# Fitting a minibinder to a nucleoside triphosphate pyrophosphohydrolase

The target is a protein of the nucleoside triphosphate pyrophosphohydrolase family, or possibly one domain of it. Its site consists mainly of one helix face and the loop that precedes it.

Target sequence: MEISKYQEIATRTHNDELNLNESITCYGLGLTQSTDNVTDLIKQHMFCNVPIDKGIMINELSEALWNIANLTNVLGINLDEIAGHSVNTILMNKPNQTINLDNGIKQGDKVLFQGSKYLVDGSIGNLLLISNDKDDRQVTVQDVKKVDKE

Starting minibinder, 94 residues: MSMEEVFRVLYIMLARGVTVKTLKKLAELAAAAVPSDSPDSQLLLELIQKFQELEESGLDNEENIEKVIDAAYDTYEKQNGGSGGSARRYRRRR

This is the structural model for those sequences.
């Protein structure tokens, strides 16, 4: 499902009797409650050794998304615009930040891919951009082995 | 945002099943936005206190929360010449 189609469906439940300020307040505070509920699941997991129930987490995250879709709709903002802004922020602020990977691969490291040495140009999550004097590639961290001398 | 709008949102969010903790946040936001020496400020501070008492005691069921909101709204209406219960009508739509 496209995110713009989701927003169209999610906003069918909007109560047209609320004015703009009432709607912003309702959806904004509804979003706050949804995130509080997610935090409560995390607290039980971290401090009470309760496994996170995936079904309950999906329910709380879906409520958060519903509030975001309705809030942005009453403000005249398309969810595609929000997602695009998020991607741009990631690329501008942390283009090469090493996320704590299982094998500690970061920008500037040397790796083996299919028997050839490559330099790590950047990463996002488990996706690596690697290059050598012959080509460049996008690979996952699972496809490479870090070279012992860094 | 006016006091009438605050009460309309309180009733709508209550009907949607939000927690008293969330309703208290709305009252706190409203209290910060009104003059501290106004009757509206005192009314909102009392509302916040009653919400907190319900939360702490575990008596924060929908019926008890509604009674707290109704009492605050009745006080608001008295302060403003009894303009009617227009915000309360959102409660009936559940």
């Amino acid at each position: 499902m496209e995110i713009s189609k989701y927003q169209e469906i999610a906003t069918r439940t909007h109560n047209d009797e609320l004015n703009l300020n009432e709607s912003i307040t309702c959806y904004g505070l509804g979003l706050t409650q949804s995130t509080d509920n997610v935090t409560d699941l995390i607290k039980q997991h971290m401090f009470c050794n309760v496994p996170i129930d995936k079904g309950i987490m999906i329910n709380e995250l879906s409520e958060a998304l519903w509030n975001i879709a309705n809030l942005t709709n009453v403000l005249g903002i398309n969810l595609d615009e929000i997602a695009g802004h998020s991607v741009n922020t990631i690329l501008m602020n942390k283009p090469n930040q090493t996320i704590n990977l299982d094998n500690g691969i970061k920008q500037g490291d040397k790796v083996l891919f299919q028997g050839s040495k490559y330099l790590v140009d950047g990463s996002i999550g488990n996706l690596l951009l690697i290059s050598n004097d012959k080509d460049d590639r996008q690979v996952t961290v699972q496809d490479v082995k870090k070279v012992d001398k860094e | 945002m006016s006091m009438e709008e605050v009460f309309r949102v309180l009733y709508i969010m209550l009907a949607r099943g939000v927690t008293v903790k969330t309703l208290k946040k709305l009252a706190e936001l409203a209290a910060a936005a009104v003059p501290s020496d106004s009757p509206d400020s005192q009314l909102l501070l009392e509302l916040i206190q009653k919400f907190q008492e319900l939360e702490e005691s575990g008596l924060d069921n929908e019926e008890n929360i509604e009674k707290v909101i109704d009492a605050a709204y009745d006080t608001y209406e008295k302060q403003n010449g009894g303009s009617g219960g227009s915000a309360r009508r959102y409660r009936r739509r559940r």

Target C26 and L29 give the site a nonpolar center, flanked by E22 on one side and Q33 and D36 on the other, while the loop supplies E17, L18 and N19. The binder covers this surface mostly with its first two helices and the loop between them.

Every structure and effect here comes from comparing computer predictions, not from measurement. Each candidate is built on and compared with the working design, the best one so far.

## Candidate 1

Problem: T19→S/L26→A/T75→I/Q79→R would impair recognition of the target. True?

Solution: True, recognition is predicted to suffer. In the starting design, binder T19 hydrogen-bonds to target Q33 and binder L26 rests against target L29, while the two helix 4 positions make no lasting contact. The candidate has no reliable placement on the target, so the cause is unclear.

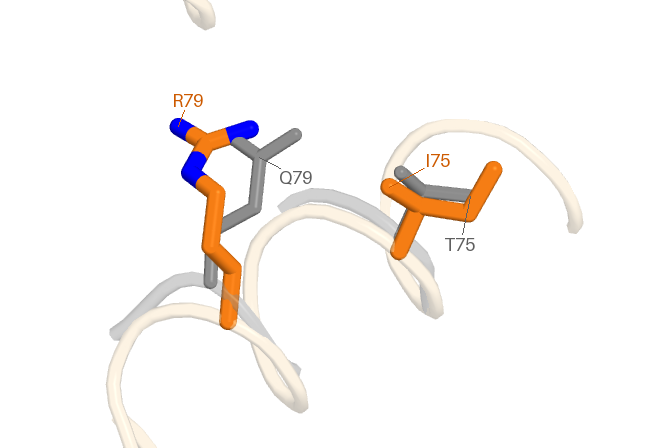
T75→I/Q79→R overlaid on the earlier pose, with old side chains gray and new ones orange; target residues, otherwise blue, are too distant to appear. Only one of the repeated predictions is pictured each time, with dashes for its possible hydrogen bonds; the discussion ignores those that don't recur across predictions.

## Candidate 2

Problem: Classify binding after E5→D/R8→L/V9→I/Y90→F as increased, decreased or unchanged.

Solution: Decreased, in the prediction. Binder E5, R8 and V9 all gather around target E22, and binder Y90 lies against target E17. Leucine cannot reproduce the salt bridge from R8, which may contribute, but the new contacts are uncertain.

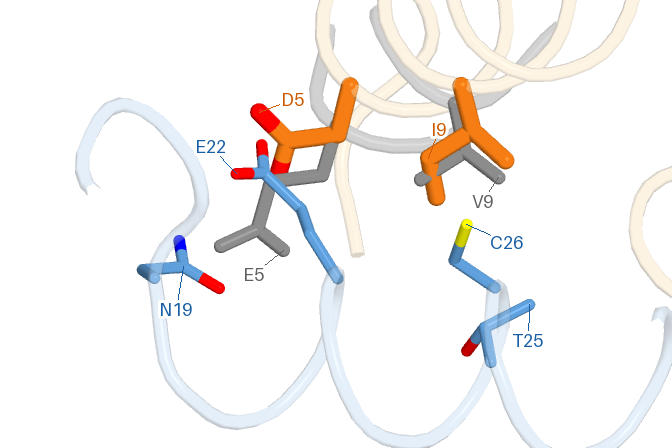
V9→I/E5→D beside target N19, E22, T25 and C26.

## Candidate 3

Problem: What is the expected binding outcome of S57→N?

Solution: Probably unchanged binding. Neither serine nor asparagine at this helix 3 position keeps contact with the target. The starting sequence remains the working design.

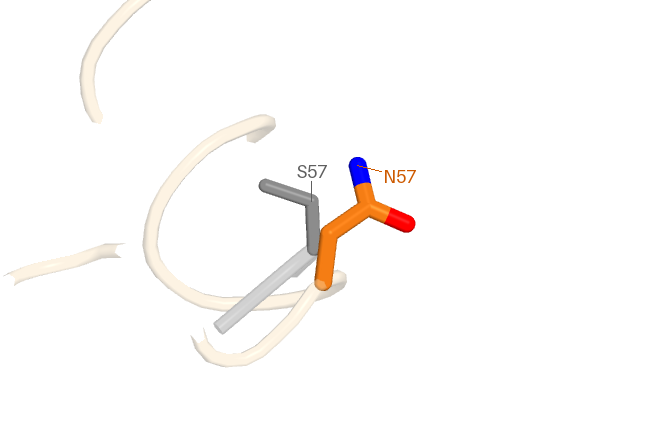
S57→N, with no target residue in range.

## Candidate 4

Problem: What is the likely effect of I12→V/V18→L/T19→S/L26→A?

Solution: A predicted gain in binding. In helix 1, V12 keeps target L18 and adds C26. In the following loop, the longer leucine reaches target G30 as well as Q33, and S19 preserves the hydrogen bonds to Q33. Binder A26 only grazes target L29, but the binder's own L29 now meets it.

Although contacts with target T25 and T32 lapse, the set may fit the helix face more closely. All four substitutions are carried forward.

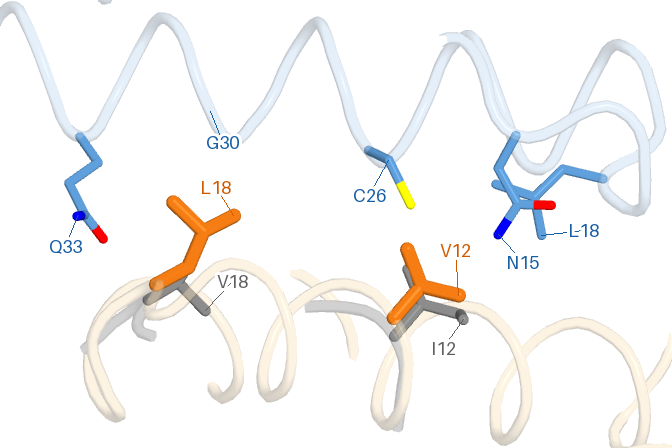
I12→V/V18→L with target N15, L18, C26, G30 and Q33.

## Candidate 5

Problem: Determine whether binding rises after the binder substitution L18→Y.

Solution: Yes, modelled binding rises. Tyrosine lies against the same target residues as leucine, G30 and Q33. Glycine has no side chain and leaves a shallow hollow on a helix, which a broad ring plausibly covers better. Y18 joins the working design.

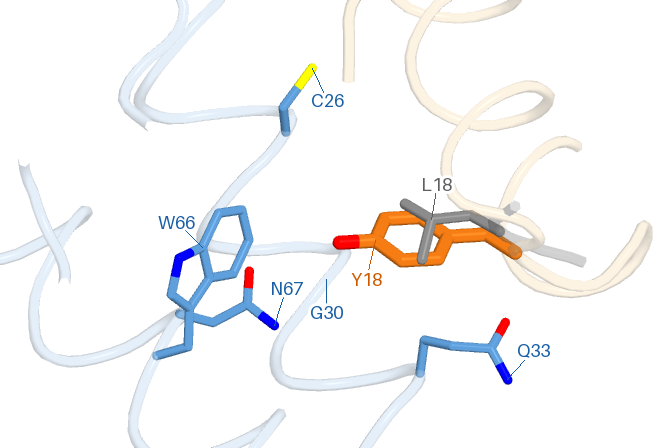
L18→Y with target C26, G30, Q33, W66 and N67.

## Candidate 6

Problem: R8→Y/R16→V/Y18→H/Y90→R would impair recognition. True?

Solution: True, and the predicted loss is large. Binder R8 can no longer pair with target E22, and a smaller ring replaces the tyrosine over target G30. Binder R16, which brushes target Y27 and W66, and Y90, beside target E17, change too. With no dependable pose, these possible causes cannot be separated.

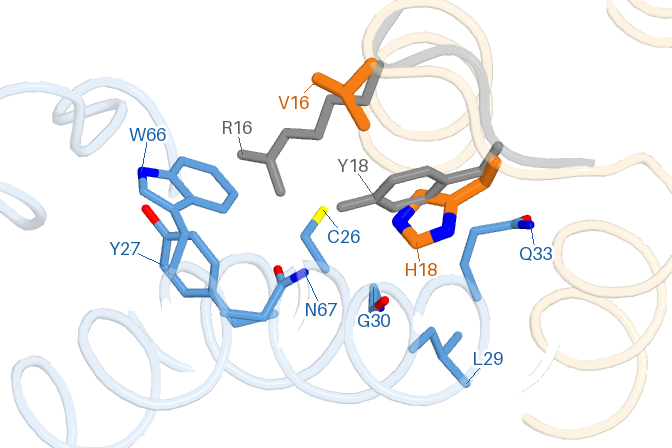
Y18→H/R16→V overlaid on the earlier pose, near target Y27, G30, Q33 and W66.

## Candidate 7

Problem: Is binding increased, decreased or unchanged by V12→S/A26→L?

Solution: Predicted binding is decreased. Serine keeps target L18 but loses C26, suggesting that it is too small or polar for this spot. Binder L26 regains target L29 as the binder's own L29 lets go. New contacts from binder M1 and Y18 apparently do not compensate.

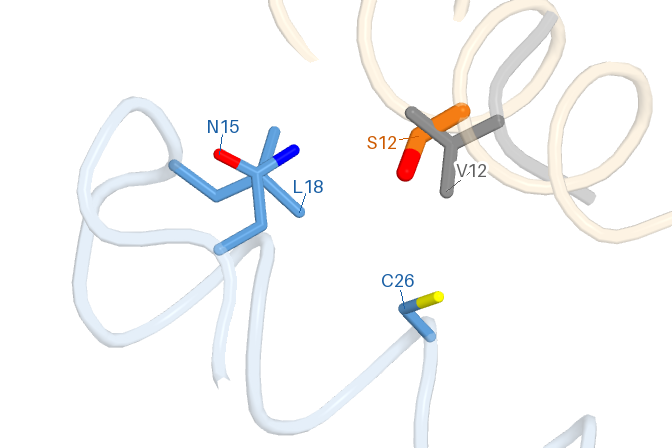
V12→S beside target N15, L18 and C26.

## Candidate 8

Problem: What binding outcome is expected from R16→Q/Y18→Q?

Solution: Probably much diminished binding. The candidate finds no convincing position on the target. Losing the aromatic cover over target G30 and Q33 is a plausible cause, though removing the arginine near target Y27 and W66 may also matter.

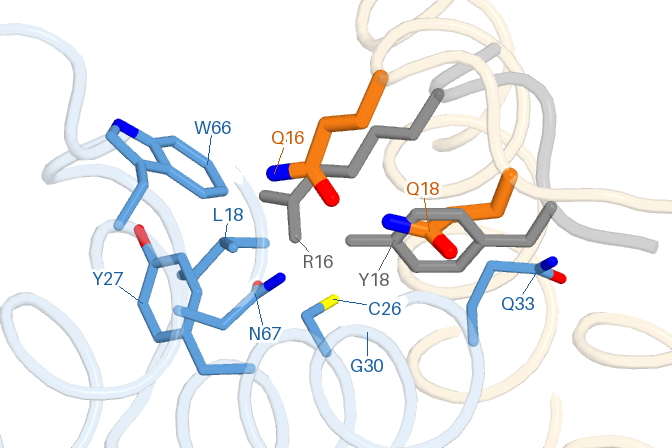
Y18→Q/R16→Q near target C26, Y27, G30, Q33 and W66.

## Candidate 9

Problem: What is the likely effect of E5→R/R16→Y/T22→W/Y90→H?

Solution: A large loss in predicted binding. In the working design, binder E5 hydrogen-bonds to target N19, and the compact T22 of helix 2 touches target L29 while bonding to Q33. Tryptophan may crowd that space, but the candidate's pose is too uncertain to single out any substitution.

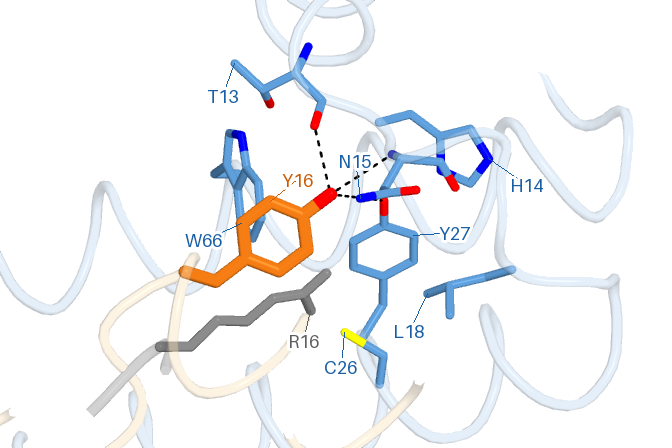
R16→Y among target H14, N15, L18, Y27 and W66.

## Candidate 10

Problem: Determine whether binding rises after Y18→E.

Solution: No, computed binding falls sharply. Glutamate still meets target Q33 but leaves G30. This lone substitution shows how much position 18 matters, probably because a flexible, charged side chain favors water over a surface that suits a ring. The working design keeps tyrosine.

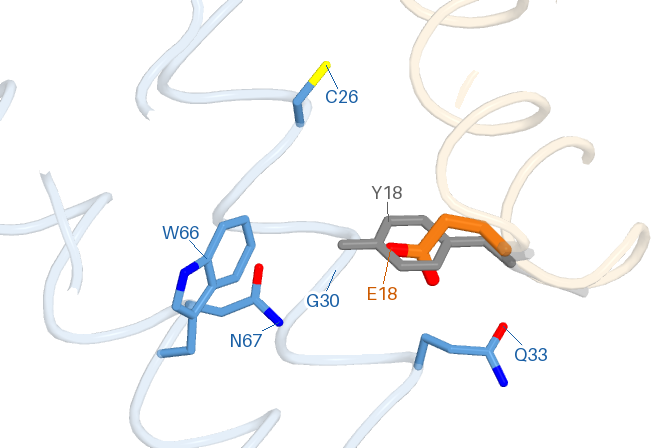
Y18→E with target C26, G30, Q33, W66 and N67.

## Candidate 11

Problem: M13→L/S36→A/E56→D/Y90→F would impair recognition. True?

Solution: Not true; recognition is predicted to improve. In helix 1, L13 touches both target C26 and L29, where methionine reaches only L29. In the binder's tail, F90 adds target L18 to its contact with E17, and neighboring R89 forms a salt bridge to E17.

Binder positions 36 and 56 stay off the interface, so better nonpolar packing is a reasonable, unproven explanation. All four substitutions are kept.

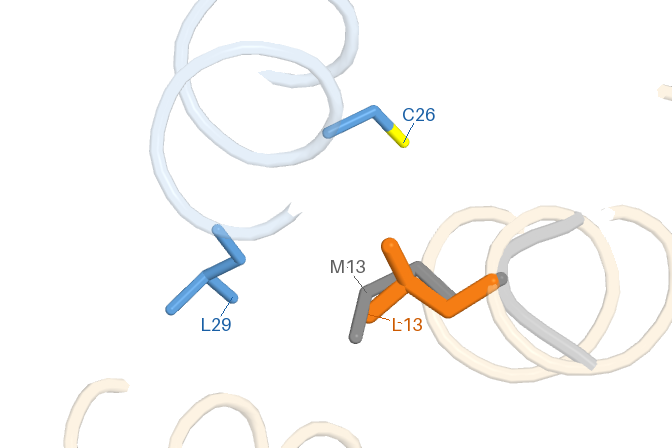
M13→L beside target C26 and L29.

## Candidate 12

Problem: Classify binding after E5→R/R16→Y/T22→D/R89→N as increased, decreased or unchanged.

Solution: Greatly decreased, according to the prediction. No trustworthy pose emerges. Asparagine cannot keep the salt bridge to target E17, and aspartate puts a charge where threonine meets nonpolar target L29. The helix 1 substitutions, near target N19 and Y27, could equally contribute.

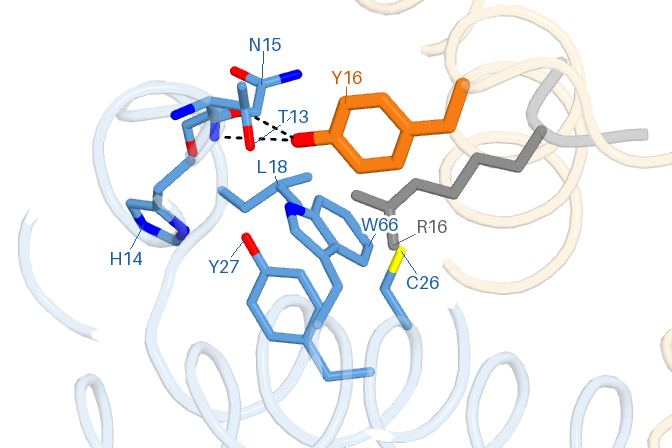
R16→Y near target N15, L18, C26, Y27 and W66.

## Candidate 13

Problem: What is the expected binding outcome of M1→T/S19→L/F90→V/R93→T?

Solution: Probably diminished binding. Binder L19 retains the backbone hydrogen bond to target Q33 but lacks serine's hydroxyl for the side-chain bond. Binder V90 loses target L18, and T1 loses target N21. These losses seem to outweigh gains such as a hydrogen bond from binder T93 to target N15.

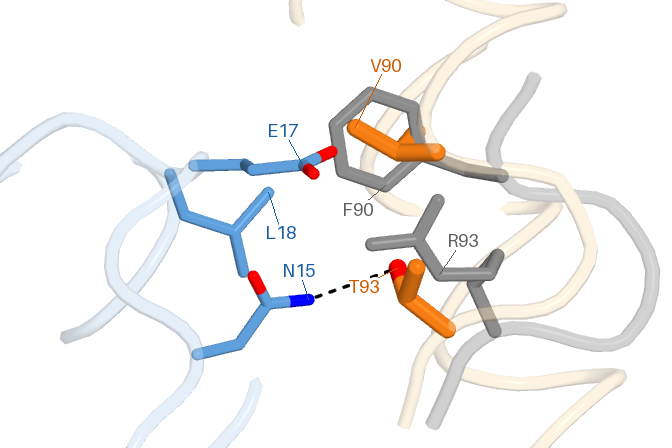
F90→V/R93→T with target N15, E17 and L18.

## Candidate 14

Problem: What is the likely effect of V12→L/R89→H?

Solution: A predicted loss in binding. Leucine touches target L18 and C26 just as valine does, but histidine gives up the salt bridge to target E17. Binder K21 also parts from target D36, and binder F90 from target L18. The lost charge, or extra bulk shifting the binder, could be responsible.

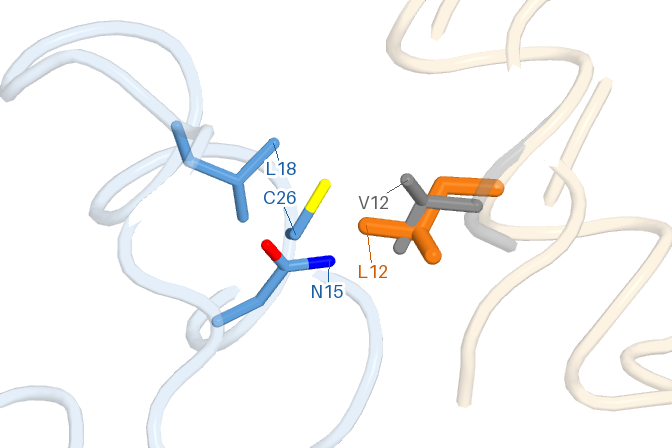
V12→L beside target N15, L18 and C26.

## Candidate 15

Problem: Determine whether binding rises after Y73→D.

Solution: No, predicted binding stays flat. The chemical change is drastic, but neither side chain at this helix 4 position engages the target. The substitution is not kept.

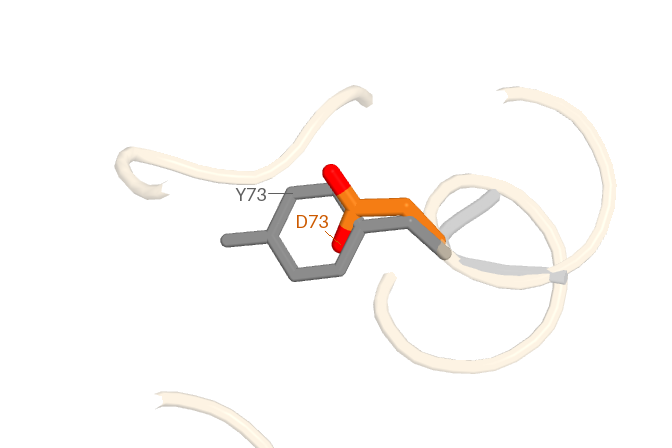
Y73→D, with no target residue nearby.

## Candidate 16

Problem: Y18→F/E28→Q/A71→E/Y76→W would impair recognition. True?

Solution: True, modelled recognition is severely impaired. Phenylalanine keeps the ring that covers target G30 and Q33 but drops the hydroxyl, which may matter. The other three positions have no stable target contact in the working design, yet could affect the binder's fold. Without a credible pose, both readings stay open.

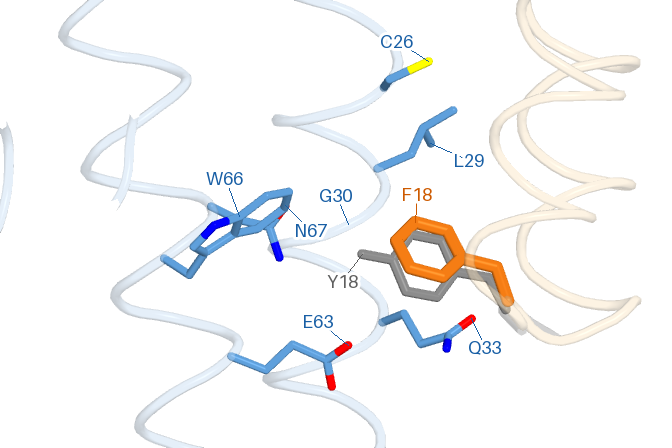
Y18→F near target G30, Q33, E63, W66 and N67.

## Candidate 17

Problem: Is binding increased, decreased or unchanged by V6→A/L13→G/Y73→F/R93→K?

Solution: Computed binding is decreased. Glycine abandons leucine's contacts with target C26 and L29 and may also loosen helix 1. Binder position 93 loses its light touch on target N15 and E17, while positions 6 and 73 remain outside the interface. Added contacts from binder Y18 do not rescue the candidate.

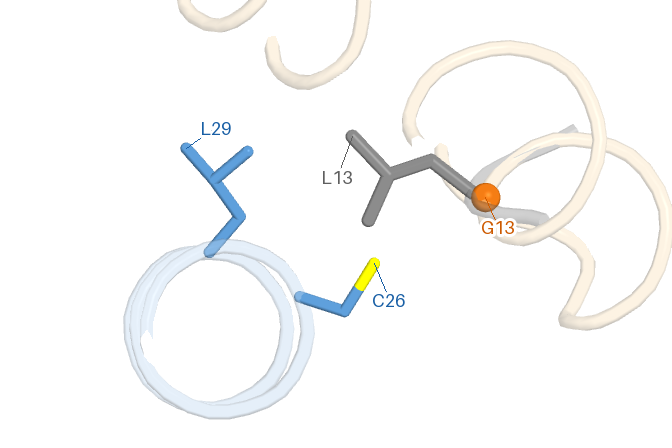
L13→G beside target C26 and L29.

## Candidate 18

Problem: What binding outcome is expected from S2→T/D74→N?

Solution: Probably improved binding. Neither position, near the N terminus or in helix 4, holds a target contact before or after, so the contacts offer no direct explanation. Elsewhere, binder R8 gains target L18 and binder R93 hydrogen-bonds to target N15. Meanwhile binder V12 leaves target L18, and binder R89 and F90 leave target E17. Both substitutions are kept.

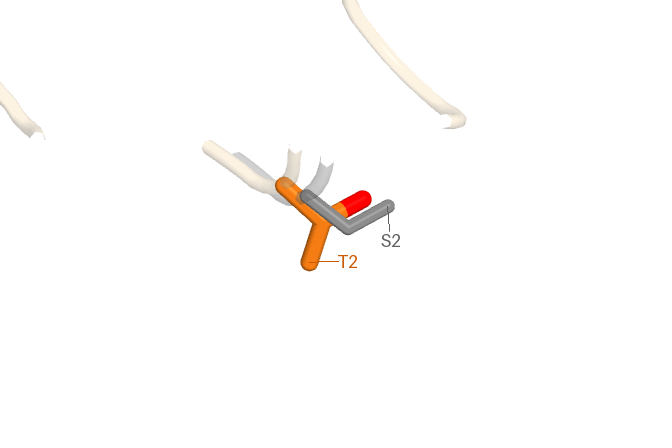
S2→T, with no target residue close enough to show.

## The final design and what the target wants

Candidate 18 is the best overall, with far better predicted binding than the start. It carries S2→T/I12→V/M13→L/V18→Y/T19→S/L26→A/S36→A/E56→D/D74→N/Y90→F.

Final sequence: MTMEEVFRVLYVLLARGYSVKTLKKAAELAAAAVPADSPDSQLLLELIQKFQELEDSGLDNEENIEKVIDAAYNTYEKQNGGSGGSARRFRRRR

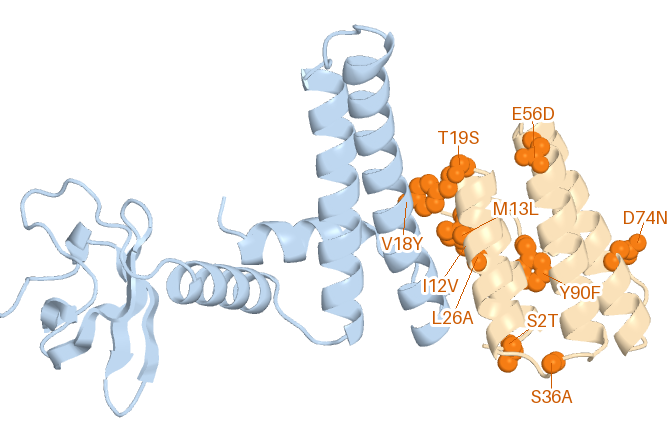
The whole final complex, with the target pale blue, the binder pale orange and side chains that differ from the start as orange spheres.

The predictions most clearly favor tyrosine at binder position 18, over target G30 and Q33. In single substitutions it beats leucine and far outperforms glutamate. Evidence at the other interface positions comes from grouped substitutions or modelled contacts and is less certain.

At the center, the predictions favor moderately sized nonpolar side chains: binder V9, V12 and L13 on target C26, and binder L29 on target L29. Small hydroxyl-bearing residues at binder positions 19 and 22 supply hydrogen bonds to target Q33. Positive charges suit the acidic rim, with binder R8 at target E22, binder K21 and K25 at target D36, and binder R93 at target D16 and E17. Binder R16 lies against target Y27 and W66, and every candidate that replaces it fares far worse, though always alongside other substitutions.

Above all, the predictions argue against an acidic residue at binder position 18. More tentatively, they discourage stripping the nonpolar side chains from positions 12 and 13, putting bulk or charge at 22, and removing the positive charges that face the target's acidic residues.